# Reading a minibinder's interface with a putative transcriptional regulator

The surface this binder covers belongs to a putative transcriptional regulator. It takes in a helix, the loops on either side and the neighbouring strands, mixing nonpolar side chains with charged ones. An 82-residue minibinder lies across it, making contact through its second, third and fourth helices.

Target sequence: MNANLAPKKLRVRASVLDQARRLCGFTSDEQLGAELGLSSTTVRNLRHGRTSPTLITALKISRLAGVPIEGLIVEQADESAPAA

Starting binder: GESDPEFHERAQRFLRSPRSRRKLREFVLEQARRRGEELTEEELERRVEALIAVLRRFIRDDREEFGTPLEEMIQELDEFLQ

Structure prediction before any mutation:
């Protein structure tokens, strides 16, 4: 019964992605994606709260933005996140 | 396959190992140094505990959503923290 609780989806704050770009001097999500090893489409999906970051992606974003990892992860309003 | 209790026990053992705690402390100190901040020992321990809690959450979620084996997550984390 309690196994049916929708798993809380970890999402990245869009403002943290903006801070990573600012601190690194990136002017586009394409440049940020290249640094993270992600396509610009994947970065856009993270920005819009459509997907959760992987463990490693979250750690990389924390390092680039200078934000503790607990400060970049938030609950997201989008409840339609796909099940894996 | 591992059962859920065995998985969580192995993950906890990994994160609590002396090697992991040392690497996690170095990661937190590196971030503070880049911001020009000095952390008291209490602040450092608090941030390491928060980091461990978030890592446990990600490890659980990656297994549940993607089926990622613990060994793969450990290798990636070790490589990142080097």
């Amino acid at each position: 019964m309690n196994a049916n609780l929708a798993p809380k989806k970890l999402r990245v704050r869009a403002s943290v992605l903006d801070q990573a770009r600012r601190l690194c001097g990136f002017t586009s999500d394409e440049q940020l994606g290249a640094e993270l090893g992600l396509s610009s489409t994947t970065v856009r999906n993270l920005r819009h709260g459509r997907t959760s970051p992987t463990l490693i992606t979250a750690l990389k974003i924390s390092r680039l933005a200078g934000v503790p990892i607990e400060g970049l992860i938030v609950e997201q309003a989008d409840e339609s996140a796909p099940a894996a | 396959g591992e059962s859920d209790p065995e998985f969580h026990e192995r993950a906890q053992r990994f994160l609590r190992s002396p090697r992991s705690r040392r690497k996690l402390r170095e990661f937190v100190l590196e971030q503070a140094r880049r911001r020009g901040e000095e952390l008291t020992e209490e602040e450092l321990e608090r941030r390491v505990e928060a980091l461990i809690a978030v890592l446990r959450r990600f490890i659980r979620d990656d297994r549940e959503e993607f089926g990622t084996p613990l060994e793969e997550m450990i290798q990636e984390l070790d490589e990142f923290l080097q």

Every structure and outcome here is a computer prediction, untested in the laboratory. Each variant makes one edit to the parent, the leading design at that point, and is judged against it. Edits always refer to the binder.

## Target L10 and the helix around R63

What happens with R57L, in the binder's third helix? The modelled interaction is essentially unchanged. The arginine rests against target L10, whereas the leucine only grazes L10 and E75. The arginine's contact apparently contributes little here, and the edit is not kept.

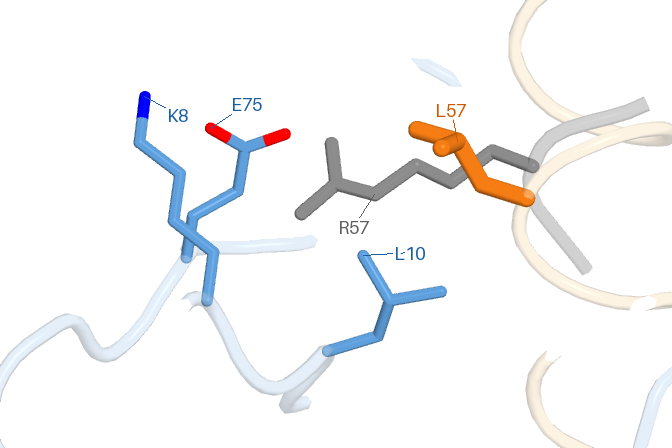
R57L beside target K8, L10 and E75, with the old side chain in gray, the new one in orange and target residues in blue. Here and below, any dashes link polar atoms that lie close in one sampled model; a bond that most other predictions lack is treated as absent in the text.

How does F27D, in the second helix, fare? Again the modelled interaction holds steady. The ring's contact with target R63 gives way to a salt bridge with the same residue, while binder V54 loses touch with target E70. Charge pairing may make up for the lost packing, but the parent keeps F27.

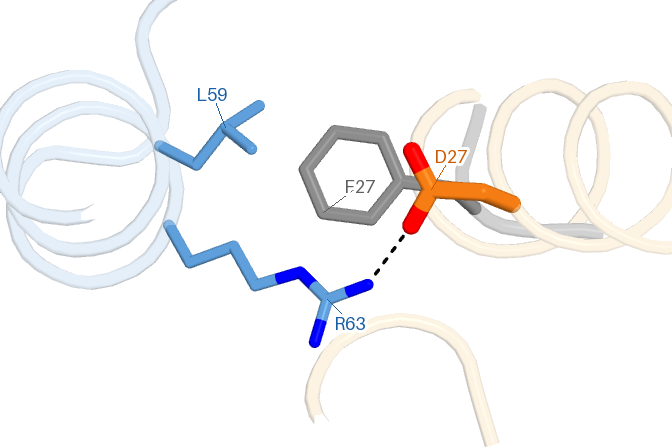
F27D with target L59 and R63.

What does Q31N do, one turn along that helix? It makes the modelled interaction stronger. Asparagine preserves glutamine's hydrogen bond to target S62 and also settles against G66. Glycine leaves the backbone exposed, and the shorter amide probably fits that close approach better. The Q31N variant becomes the parent.

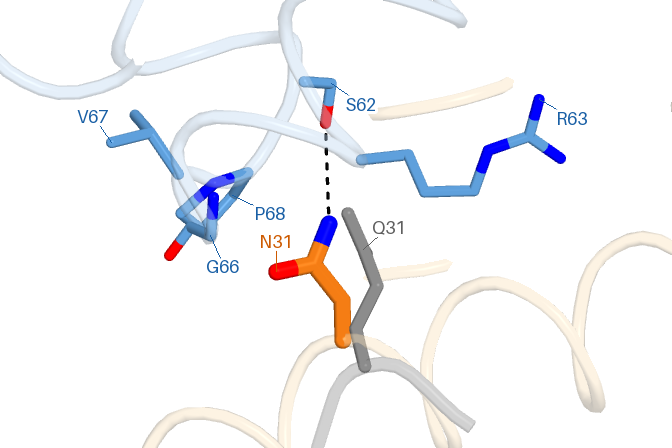
Q31N with target S62, R63, G66, V67 and P68.

What comes of D61H, in the third helix? The modelled interaction stays about level. Aspartate scarcely reaches target L10, while histidine leans on it and hydrogen-bonds to S52. Binder D62 also gains contact with target T54 and L55, but binder L55 parts from target L55, and binder R57 from L10. Gains and losses seem to cancel, and D61 stays.

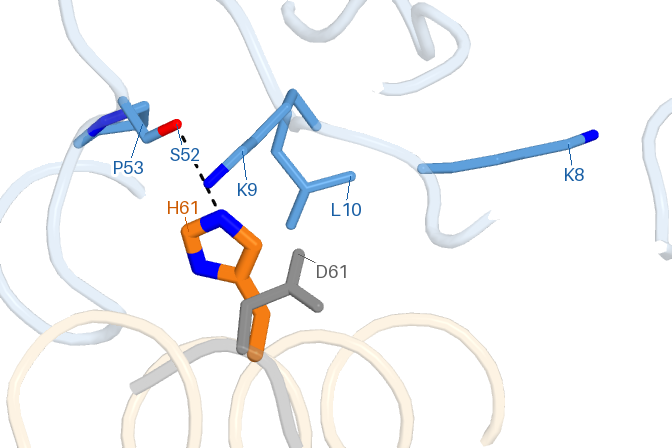
D61H with target K8, K9, L10, S52 and P53.

And F27L? The modelled interaction gets weaker. In this parent the phenylalanine lies against target L59, but leucine merely brushes L59 and R63. A likely reading is that leucine gives up the ring's broad surface without the compensating salt bridge that aspartate made. F27 remains.

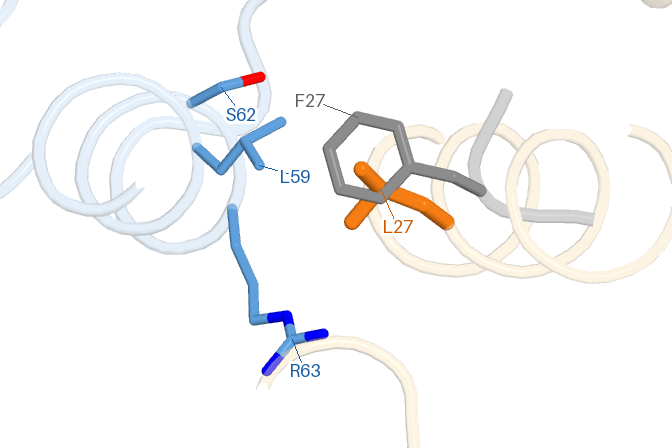
F27L with target L59, S62 and R63.

## Target L55 and its neighbours

What follows from L55I, in the binder's third helix? The modelled interaction becomes much stronger. The binder's leucine touches target L55 and L59, and the isoleucine touches only target L55, so the contacts alone do not explain the gain. Isoleucine branches closer to the backbone, which may seat the helix better. L55I joins Q31N in the parent.

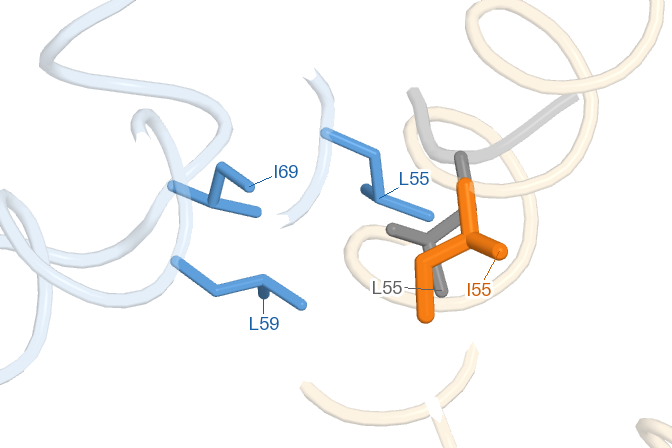
Binder L55I with target L55, L59 and I69.

Does R34Q, in the second helix, make a difference? The modelled interaction hardly moves. Arginine and glutamine both hydrogen-bond to the backbone of target R63. Such a bond needs a donor but no positive charge, which could explain the tie. The parent retains R34.

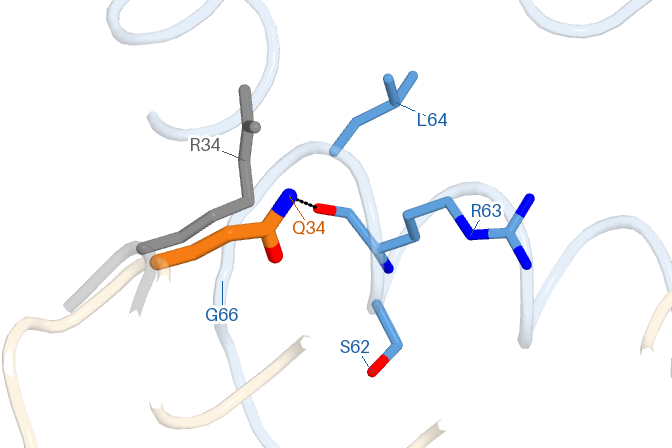
R34Q with target S62, R63, L64 and G66.

What is the effect of F58L, in the third helix? The modelled interaction gets much weaker. Phenylalanine spans target L10, P53, T54, L55 and A58, of which leucine reaches only L10 and L55. Binder L77 picks up a contact with target L55, but that does not rescue the variant. Leucine appears too small to fill this pocket, and F58 stays.

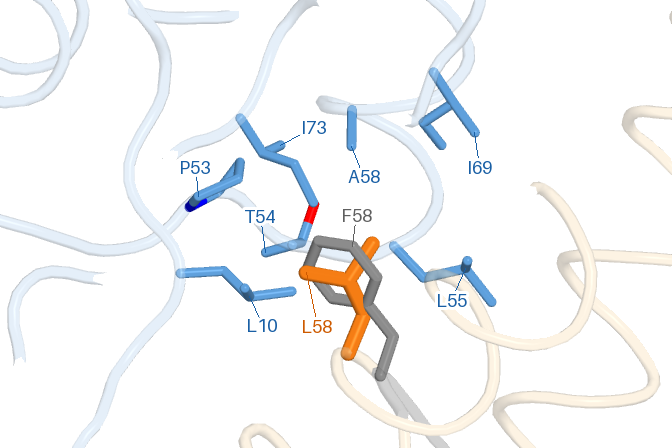
F58L with target L10, P53, T54, L55, A58, I69 and I73.

How does D61H behave in the parent that now carries I55? The modelled interaction is far weaker. Histidine only skims target L10 and S52, without its earlier hydrogen bond. Binder R57 gains contact with target E75 but loses a hydrogen bond to the backbone of K8. The ring may now disturb its neighbour while offering little in return, and the edit is dropped.

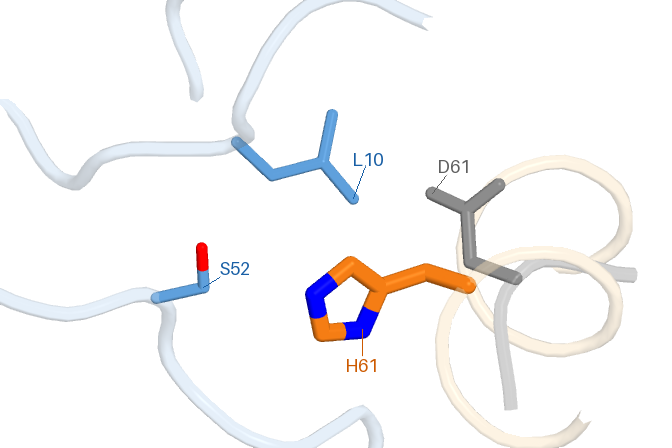
D61H with target L10 and S52.

## Around target I69 and E70

What does L51M, in the third helix, bring? A stronger modelled interaction. Methionine sits against target I69, just as leucine does, and the new contacts appear elsewhere: binder F27 meets target S62, and binder R34 meets target L23. The flexible, unbranched side chain perhaps lets the second helix settle closer. L51M is carried forward with Q31N and L55I.

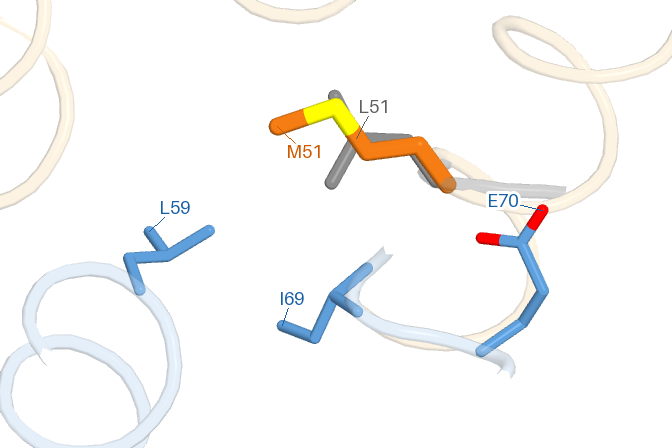
L51M with target L59, I69 and E70.

What about R47S, a turn earlier in the same helix? The modelled interaction is much the same. Arginine lies along target P68 and forms a salt bridge with E70, while serine makes only glancing contact with E70. Salt bridges often add little when water competes for the charges, which may be the case here. R47 stays in the parent.

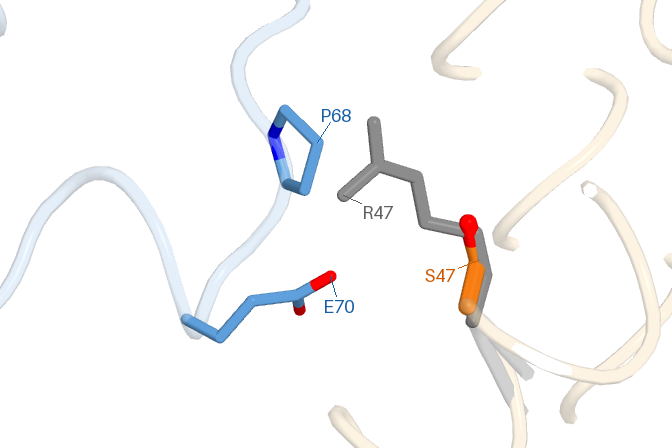
R47S with target P68 and E70.

## The pocket by target L10 and the polar rim

How does F58L fare with M51 in place? The modelled interaction weakens. Leucine again holds only target L10 and L55, giving up P53, T54, A58 and, in this parent, I73. The second helix is affected too: binder N31 loses a hydrogen bond to the backbone of target V67, and binder R34 leaves L23 and G66, although binder R35 comes against G66. An underfilled pocket remains the likely cause, and F58 is retained.

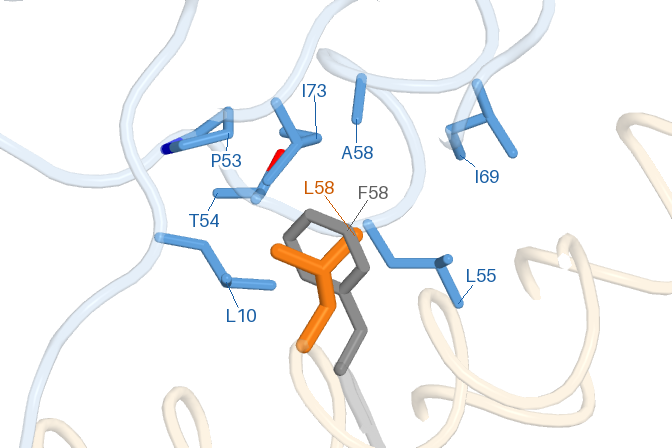
F58L with target L10, P53, T54, L55, A58, I69 and I73.

And D61H on this same parent? The modelled interaction becomes much weaker. Histidine presses more fully on target L10 than aspartate does, but has no hydrogen bond to S52. Binder R34 loses target L23 and G66, and binder R35 shifts from P68 to G66. These changes do not clearly account for so large a drop, though histidine has broken even only when bonded to S52. D61 remains.

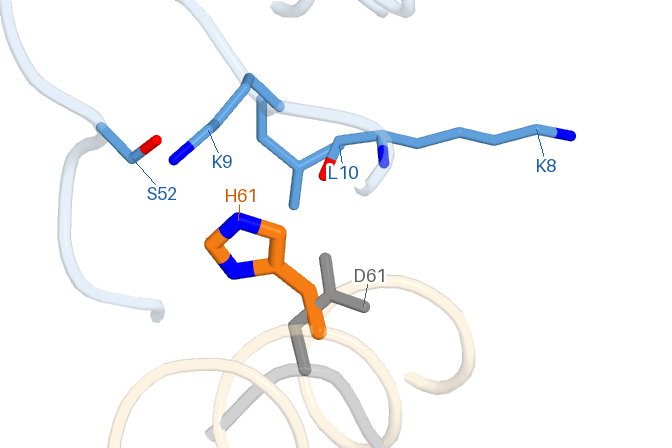
D61H with target K8, K9, L10 and S52.

What does R57K do? It leaves the modelled interaction about where it was. By now the arginine contacts target L10, pairs with E75 and hydrogen-bonds to the backbone of K8. Lysine keeps the L10 contact and the salt bridge, lying against E75, but lacks the backbone bond. Together with R57L, this suggests a tolerant position. The parent keeps arginine.

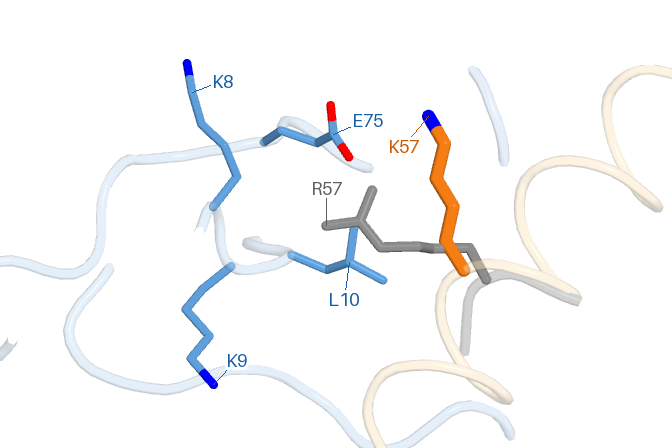
R57K with target K8, K9, L10 and E75.

Does R34Q matter in the current parent? The modelled interaction shows no real change. Here arginine touches target L23, L64 and G66 and hydrogen-bonds to the backbone of R63 and L64. Glutamine preserves only the bond to R63, and binder N31 loses its bond to target V67. The extra contacts seem to be worth little, and the edit is not adopted.

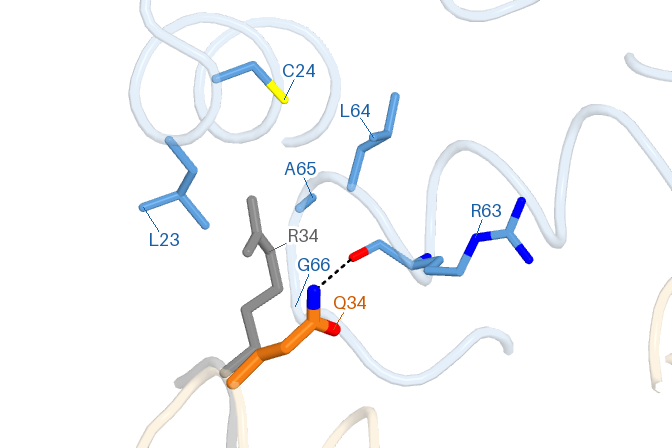
R34Q with target L23, C24, R63, L64, A65 and G66.

What happens with F58V? The modelled interaction gets far weaker. Valine reaches target L10 and L55 but none of the ring's other partners. Binder R34 also loses target L23 and G66, and binder R47 loses P68, while binder R35 gains G66. Smaller still than leucine, valine presumably leaves much of the pocket empty, so the parent is unchanged.

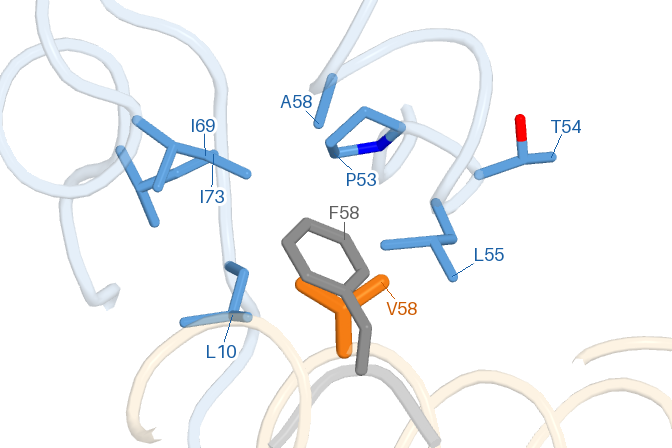
F58V with target L10, P53, T54, L55, A58, I69 and I73.

And with F58M? The modelled interaction is weaker. Methionine reaches target P53, L55 and A58 but misses L10, T54 and I73. Binder R47 loses its salt bridge with target E70, and binder R35 again gains G66. A slender chain apparently cannot cover all sides of the pocket as a flat ring does. Phenylalanine stays.

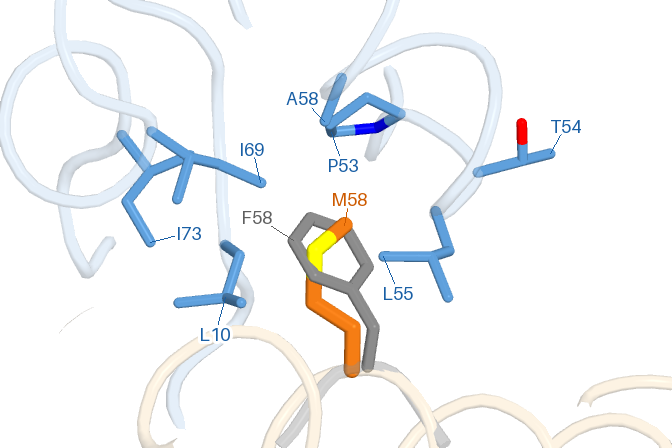
F58M with target L10, P53, T54, L55, A58, I69 and I73.

What does R47N change? The modelled interaction is about as strong as before. Asparagine gives up the salt bridge with target E70 and only lightly touches E70 and P68. As with serine, the arginine's contacts look dispensable, and the parent stands.

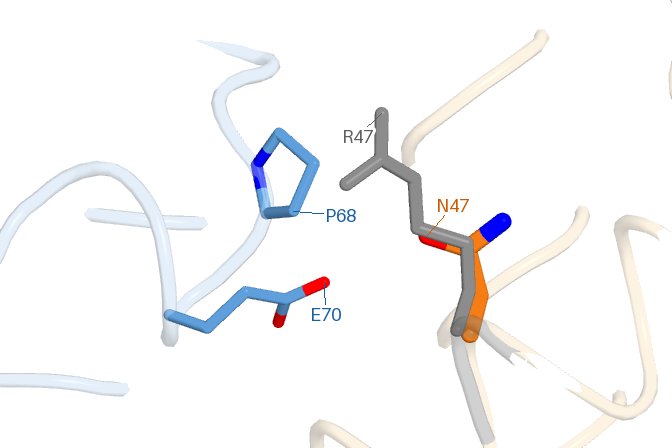
R47N with target P68 and E70.

## The whole complex

The best design carries Q31N, L55I and L51M. Its modelled interaction is much stronger than that of the starting binder, and its interface is predicted with confidence.

Final binder: GESDPEFHERAQRFLRSPRSRRKLREFVLENARRRGEELTEEELERRVEAMIAVIRRFIRDDREEFGTPLEEMIQELDEFLQ

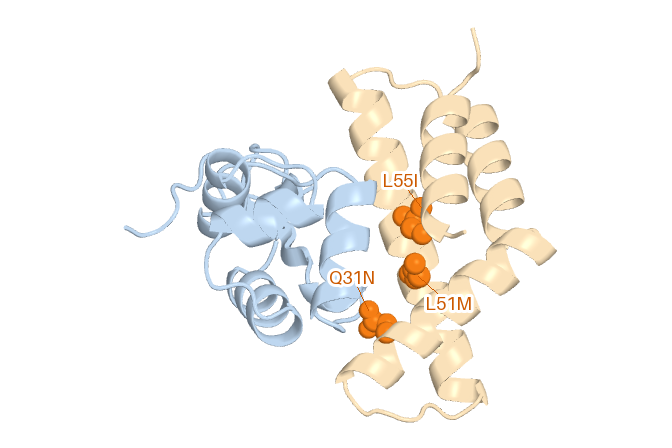
The whole final complex, with the target in pale blue, the binder in pale orange and the side chains that differ from the start as orange spheres.

## What this target wants from a binder

The predictions favor a nonpolar core on the binder's third helix. Position 58 needs a large side chain, and phenylalanine spans the pocket formed by target L10, P53, T54, L55, A58 and I73 better than any replacement tried. Isoleucine at binder position 55, against target L55, gives the largest predicted gain, and methionine is preferred to leucine at 51, against target I69.

On the second helix, the models favor the short amide of N31, which in the final design hydrogen-bonds to target S62 and the backbone of V67. Position 27 suits phenylalanine, against target L59, S62 and R63, although an aspartate paired with R63 matched it in the starting binder.

Binder positions 34, 47 and 57 tolerate the replacements tried, despite the hydrogen bonds and salt bridges their arginines make. Binder V54, E65, E76 and F80 also touch the target but were never edited, so their preferences are unknown.

The predictions argue against leucine, valine or methionine at 58, leucine at 27, and histidine at 61 in designs that carry I55.